A minibinder against filamentous hemagglutinin

The starting design was a 63-residue minibinder that had no reliably predicted position on its target, filamentous hemagglutinin from Burkholderiaceae. All structures and outcomes here were computed rather than measured, with each effect inferred by comparing predicted interfaces.

The target sequence, which may be one domain of the protein: MRATAAIMTVVMYFTPAMLLADQAAHAAPPIVDPRAPVQFQPTITQTGAGVPAVNITAPNAAGLSVNQYSSFGVDAGTGLVLNNSLVSGTPLLGGALDANPNLAGRTATTILNQVTSTAPAILAGPLEVFGSPASVIVAAPNGVSVSGLSLTNAPGFVLTTGVPQFITGPGGAATSFANAGAVAFAVSSGNVSINGAPGSTGANGPGAGIEGTVGNIDLIGQSVSLNAPLYANQAVHVITGNQTVTPTSGSGSAYGTSNVVAGQPGAVAVDASAFGSITAGQVFIVSTAAGQGVNLQGPLAATAGNVSVNAAGDIVVGKTFGSENVRQPGAAAQSRARIDEHCHGQSDRRRERFLLRLLGMAGLAHARGHPFAHGRGKPDS

The starting binder: MIKQLILNVPKKGDPSKIVKIKVKALNEDELKVTYEDGTTKIVSAKDPLWFEDSASKIKIPPL

Predicted structure:
């Protein structure tokens, strides 16, 4: 401690933060906020195999379950089950789990996990929605840190440092919980950081930051740091700035921004390092803070071919992105076109492996052939 | 693989206005830039890219 304190004085901003991030990868199970309204207090239990399980709160009429915690995390050693089941069964994480008595006969379509303290949310390992599928939101104003997270049965996944606000529906007015049809996020601080699992680094960099049976991944904060791959079956949104981020209905981005507060010019708002890659159907990157940059050094793979970057600052892209005409006409181009013709009528597995080789992303097993969520070339909505 | 990159950045000299720029890779060395008026320009993927009407610096190859 005393010798460590002397060294930390010399390198305080970088070394202590990096060391704390390593320790944060050993997150504890969620702790319910005992001062929250009773309707927002889930119960913590465990499966017959000792996996922590959250009996989520009853959803409102729109299917929104609100769960408030003094701390929220997913521990890599155990994982976490969010119990959205009206029937007893066995989660994929293992061990018998009773039906969630808190649901009162209705399953959630959206599970909001809100940290009400100053603690960051720390997520590692497997996270399973048991029972009916539900989108999962983790909201922690003081930061969200991921160290290799795998999702099961979650069509959408939102990580945010924004404070949740209940609205009547997409683009709607502020309302009560009972009348809420959607959730907006008031961002005033905080970083969303995505890293691979500790010890997962191999010859090709770290393991996945976020993967699994997840449709959309939305990263919403003052800043976003991406140092490991993201895998989503549909869309990825990366939205930075101190602002209100509101779900919208329409073509293009699933979110609008308003009430933008000026940031520190010259900062990097979106920082995807060399291993910070995104594989999705479509990608939307929105940085609203004037003079704050977007750095995309990792590979971008969008099956729709649509990557939209709306930035109020500088944009740096470190990888050349491809098109149908990436290579010059010649034997190589003809060989690939002939392979595509000869692969016609083959099993989907053969075509998928061939496409993975073209994209340079070996080992992706998820369904990456999902249709696009919106049209190409649309501006930010 | 990305079909095209769509960039929306502040206009040079008037940050209240947005410039939309589309960037498509033609090959490993060349990028096709399409402006809002439909005009196009071919630029080297190896050089830092400056779009004259953008207040934002845009760099596609590594620094």

Each variant was made from, and compared with, the best design at that point, called the reference. Mutations always refer to the binder.

The first variant combined I6V, in the binder's first strand, with I58Y, in a loop, and its predicted affinity was lower. One mutation trimmed a branched hydrophobic side chain, while the other introduced a larger aromatic one. Neither design could be placed on the target with confidence, so contacts could not explain the loss. The starting design remained the reference.

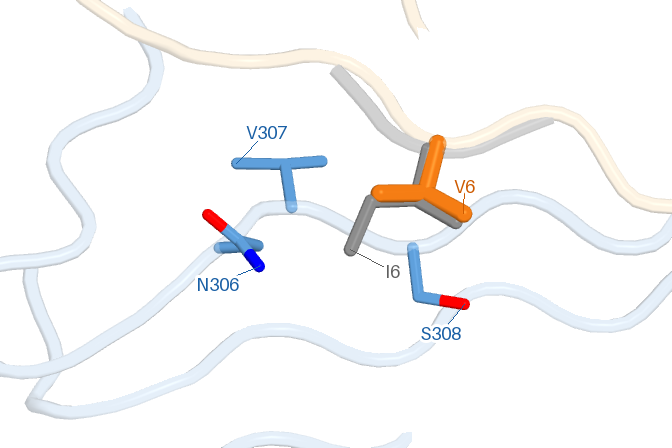
I6V near target N306, V307 and S308, with the old binder laid onto the new pose and the old side chain in gray, the new one in orange and target residues in blue. Each close-up shows one of several predicted models, with close polar atoms joined by dashes; some don't hold up in repeat predictions, and the text doesn't count them.

E28H, in a loop, was predicted to strengthen binding. It replaced a negative charge with a mostly neutral ring, but H28 made no consistent contact with the target, so no direct interaction accounted for the gain. This variant became the reference.

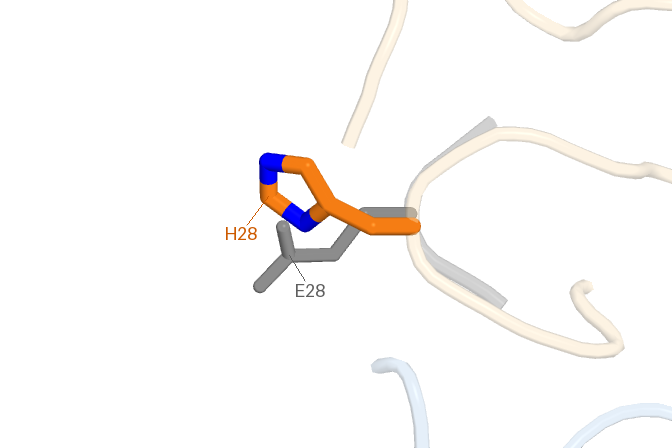
E28H, with the old binder laid onto the new pose and no target residue near enough to draw.

With A25R, in the second strand, the modelled interaction got stronger. The small alanine had rested against target F321, whereas arginine hydrogen-bonded to the backbone of F321 and lay against target G322. Arginine carries hydrogen-bond donors at the end of a long side chain, which plausibly suited the accessible backbone beside a glycine. The binder also shifted: its L5 met target V317 and its P61 met target K319, while its V23 left F321. The gain may therefore have come from the new seating as well as the new bond. A25R was carried forward.

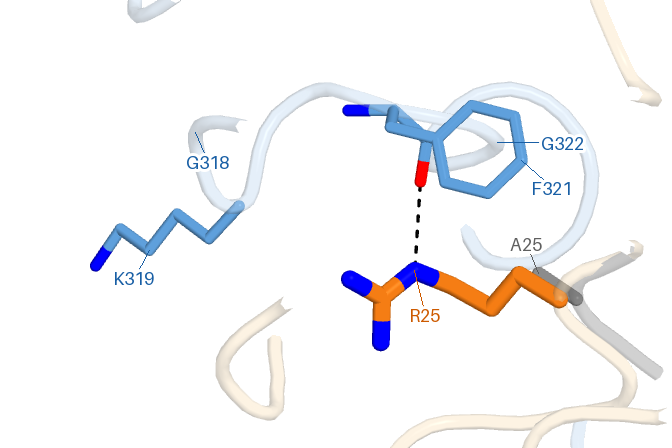
A25R beside target G318, K319, F321 and G322, with the old binder laid onto the new pose.

The loop mutation P61Q left predicted binding about the same. Proline had sat against target G318 and K319. Glutamine kept the G318 contact, lost K319 and formed a backbone-to-backbone hydrogen bond with target V317, while the binder moved and its I2 lost contact with target A301. These gains and losses may have roughly cancelled, and the reference kept P61.

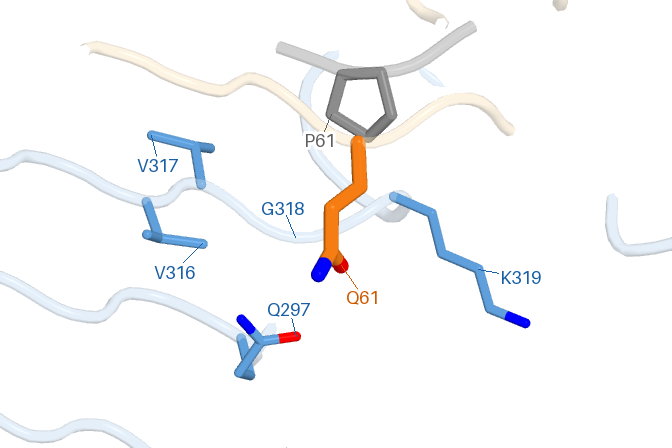
P61Q with target Q297, V316, V317, G318 and K319.

Predicted affinity was lower after D47Q, which removed a negative charge from a loop. Neither residue contacted the target consistently. The pose changed and binder I2 again left target A301, but the same loss had carried no clear cost with P61Q, so the cause remained unclear. The mutation was dropped.

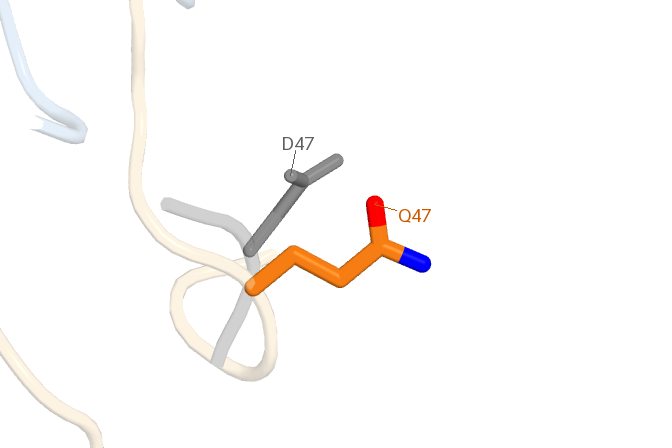
D47Q, with the old binder superimposed on the new pose and no target residue within drawing range.

E30V, in the third strand, made no appreciable difference to predicted affinity. Glutamate had only grazed target L355, and valine had no regular partner on the target. The binder shifted and its I2 once more separated from target A301, which suggested that neither contact contributed much. The reference was unchanged.

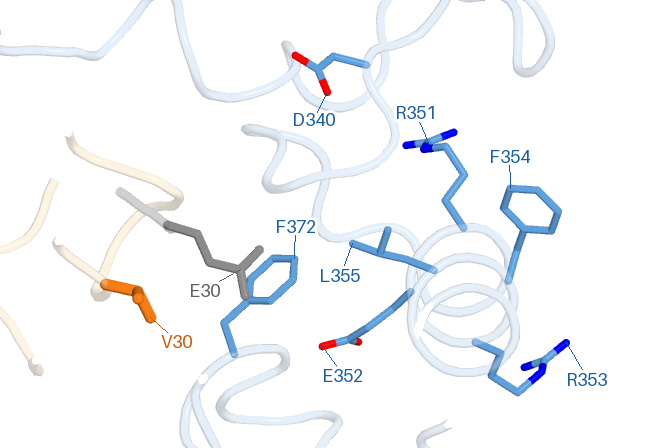
E30V with target residues including R351, E352, R353, F354 and L355.

The modelled interaction was essentially unchanged by the loop mutation P48N. Although the pose moved, neither the rigid proline nor the more flexible asparagine held a contact with the target, as might be expected of a position outside the main interface. The mutation was not kept.

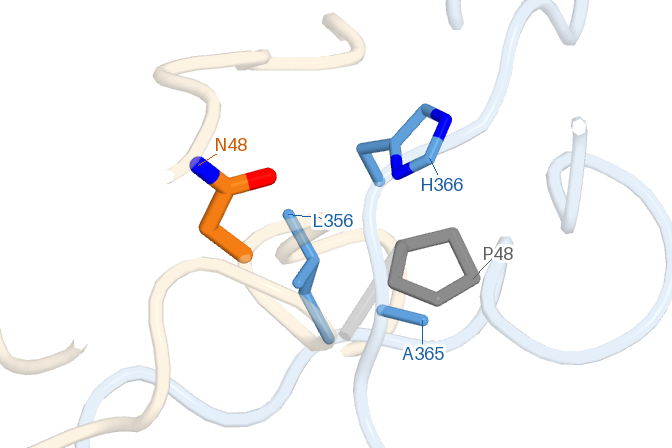
P48N with target L356, A365 and H366, the old binder laid onto the new pose.

P10D, in the first strand, was predicted to weaken binding greatly. Proline had nestled against target A312, and with aspartate the binder could no longer be placed reliably at all. Proline restrains the backbone and offers a small nonpolar surface that suits an alanine neighbour. Losing those properties, or bringing a charge to that spot, could have disrupted the interface. The reference retained P10.

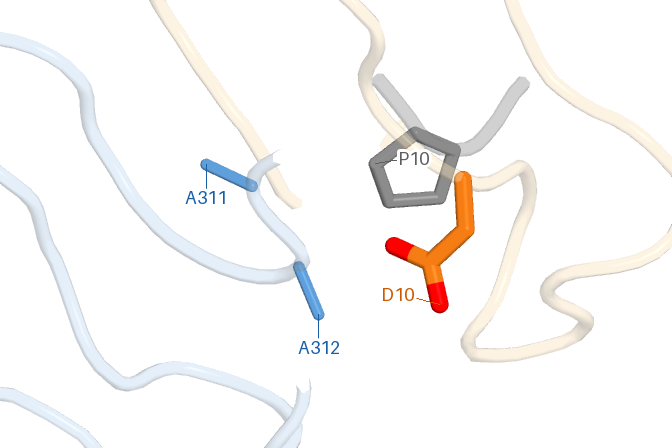
P10D beside target A311 and A312, with the variant laid onto the earlier design's pose.

M1R and K3N, made together in the binder's N-terminal loop, gave higher predicted affinity. M1 had brushed target L300, A301 and E324, whereas R1 brushed only A301. K3 had made glancing contact with target F321 and E324, and N3 did so with F321, G322 and N325. Such light contacts explained little, though the accompanying change of pose may have seated the binder better. Neither mutation could be credited alone, and both entered the reference.

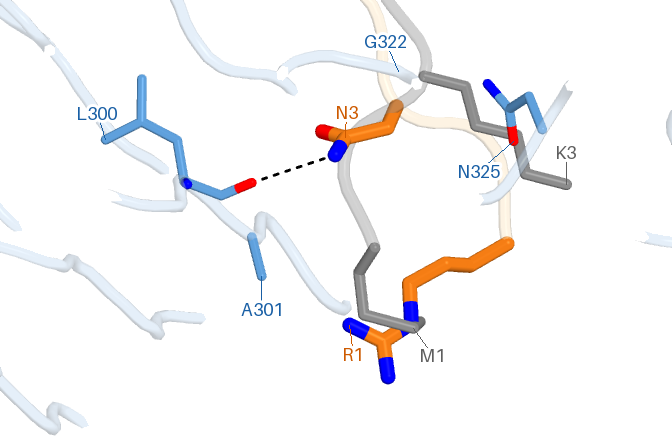
M1R and K3N near target L300, A301, G322 and N325, with the old binder laid onto the new pose.

Pairing N27A in the second strand with K32R in the third was expected to hurt binding. Position 27 just skimmed target V326 before and after, and neither lysine nor arginine at position 32 engaged the target consistently. The contacts thus offered no explanation, and the pair was discarded.

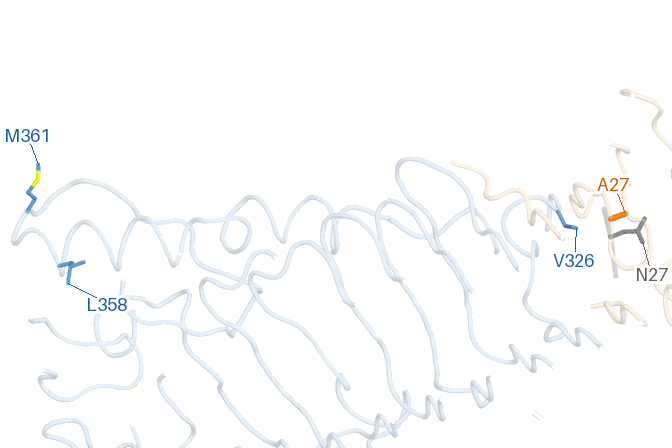
N27A with target V326, L358 and M361.

At the same positions, N27D with K32V made the modelled interaction weaker. D27 still only skimmed target V326, and V32 found no lasting partner. The binder shifted, however, so that its H28 gained contact with V326 while its S56 and K59 lost their packing against target G313 and V316, respectively. Those losses may have mattered here, but they did not occur with the previous pair. One reading of both results was that N27, K32 or both supported the binder's own structure. Both stayed in the reference.

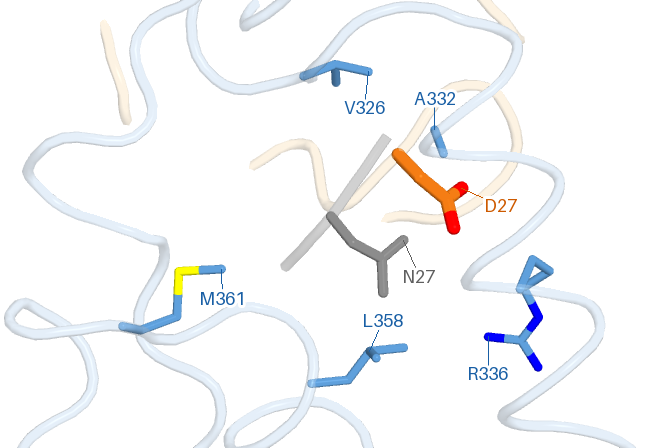
N27D with target V326, A332, R336, L358 and M361.

With N8F in the first strand and K59F in the C-terminal loop, predicted binding was much weaker. Both positions kept their backbone hydrogen bonds, 8 with target V309 and A311, and 59 with target I315 and V317. They also stayed against target N310 and V316, respectively, and binder H28 gained contact with target V326. What disappeared was the hydrogen bond from N8 to N310, which a phenylalanine side chain cannot make. That was a plausible cause, but the added bulk or lost charge at position 59 could also have contributed. Neither mutation was kept.

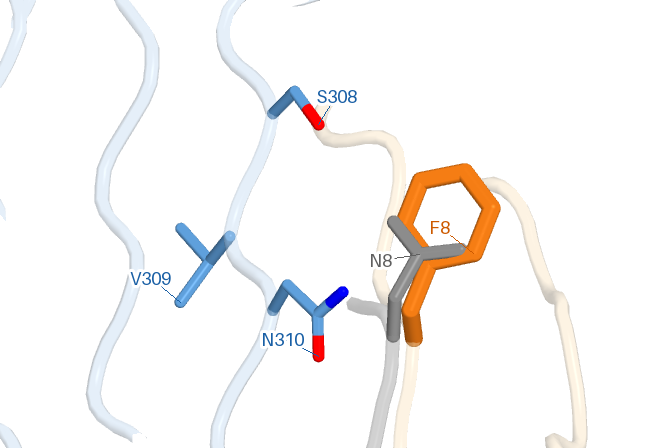
N8F beside target S308, V309 and N310.

E30H in the third strand, together with L63K at the C-terminus, was predicted to weaken binding. Position 30 had no consistent target contact in either this reference or the variant. L63 had lain against target S323 and V326, in a helical region, whereas lysine kept only S323 as the pose shifted. Losing a hydrophobic leucine-valine contact seemed the likelier cause, although the two mutations were not separated. The reference stood.

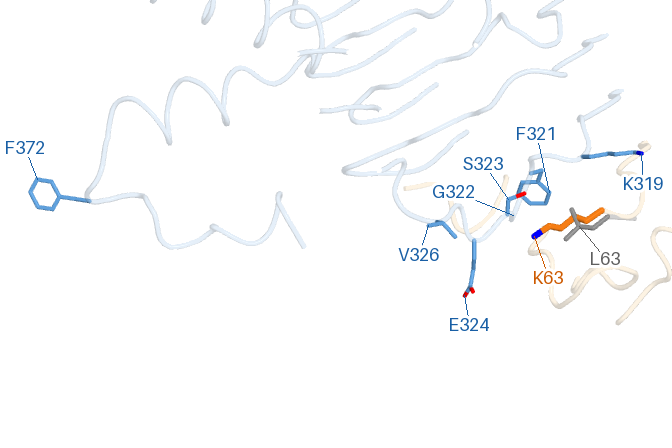
L63K with target residues including F321, G322, S323, E324 and V326.

The best design overall therefore carried M1R, K3N, A25R and E28H. Its predicted binding was far stronger than that of the starting design, and its interface was modelled with confidence.

Its sequence: RINQLILNVPKKGDPSKIVKIKVKRLNHDELKVTYEDGTTKIVSAKDPLWFEDSASKIKIPPL

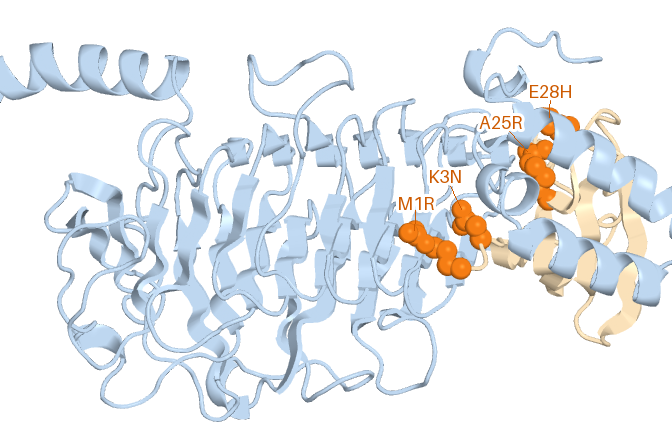
The whole final complex, with the target in pale blue, the binder in pale orange and the side chains that differ from the start as orange spheres.

For this target, the predictions favored a binder that paired its backbone with two target segments: binder I6 and N8 with target V307, V309 and A311, and binder K57 and K59 with target I315 and V317. Nonpolar side chains accompanied those bonds, with binder L5, L7 and I60 covering target V307, V309, V317 and F321, and binder P61 lying against target G318 and K319. Binder S56 and K57 added hydrogen bonds to the target loop at G313 and D314.

Around that core, the predictions favored a long hydrogen-bond donor, arginine, at binder position 25 to reach the backbone of target F321, and proline at 10 against target A312. Less certainly, because the evidence came from paired mutations, they favored a small polar amide at 8, a hydrophobic residue at 63, and R1 with N3. They disfavored aspartate at 10, aromatic rings at 8 and 59 together, and probably lysine at 63. They also preferred H28, D47 and the N27 and K32 pair despite little or no target contact, so such positions could not be assumed free to change.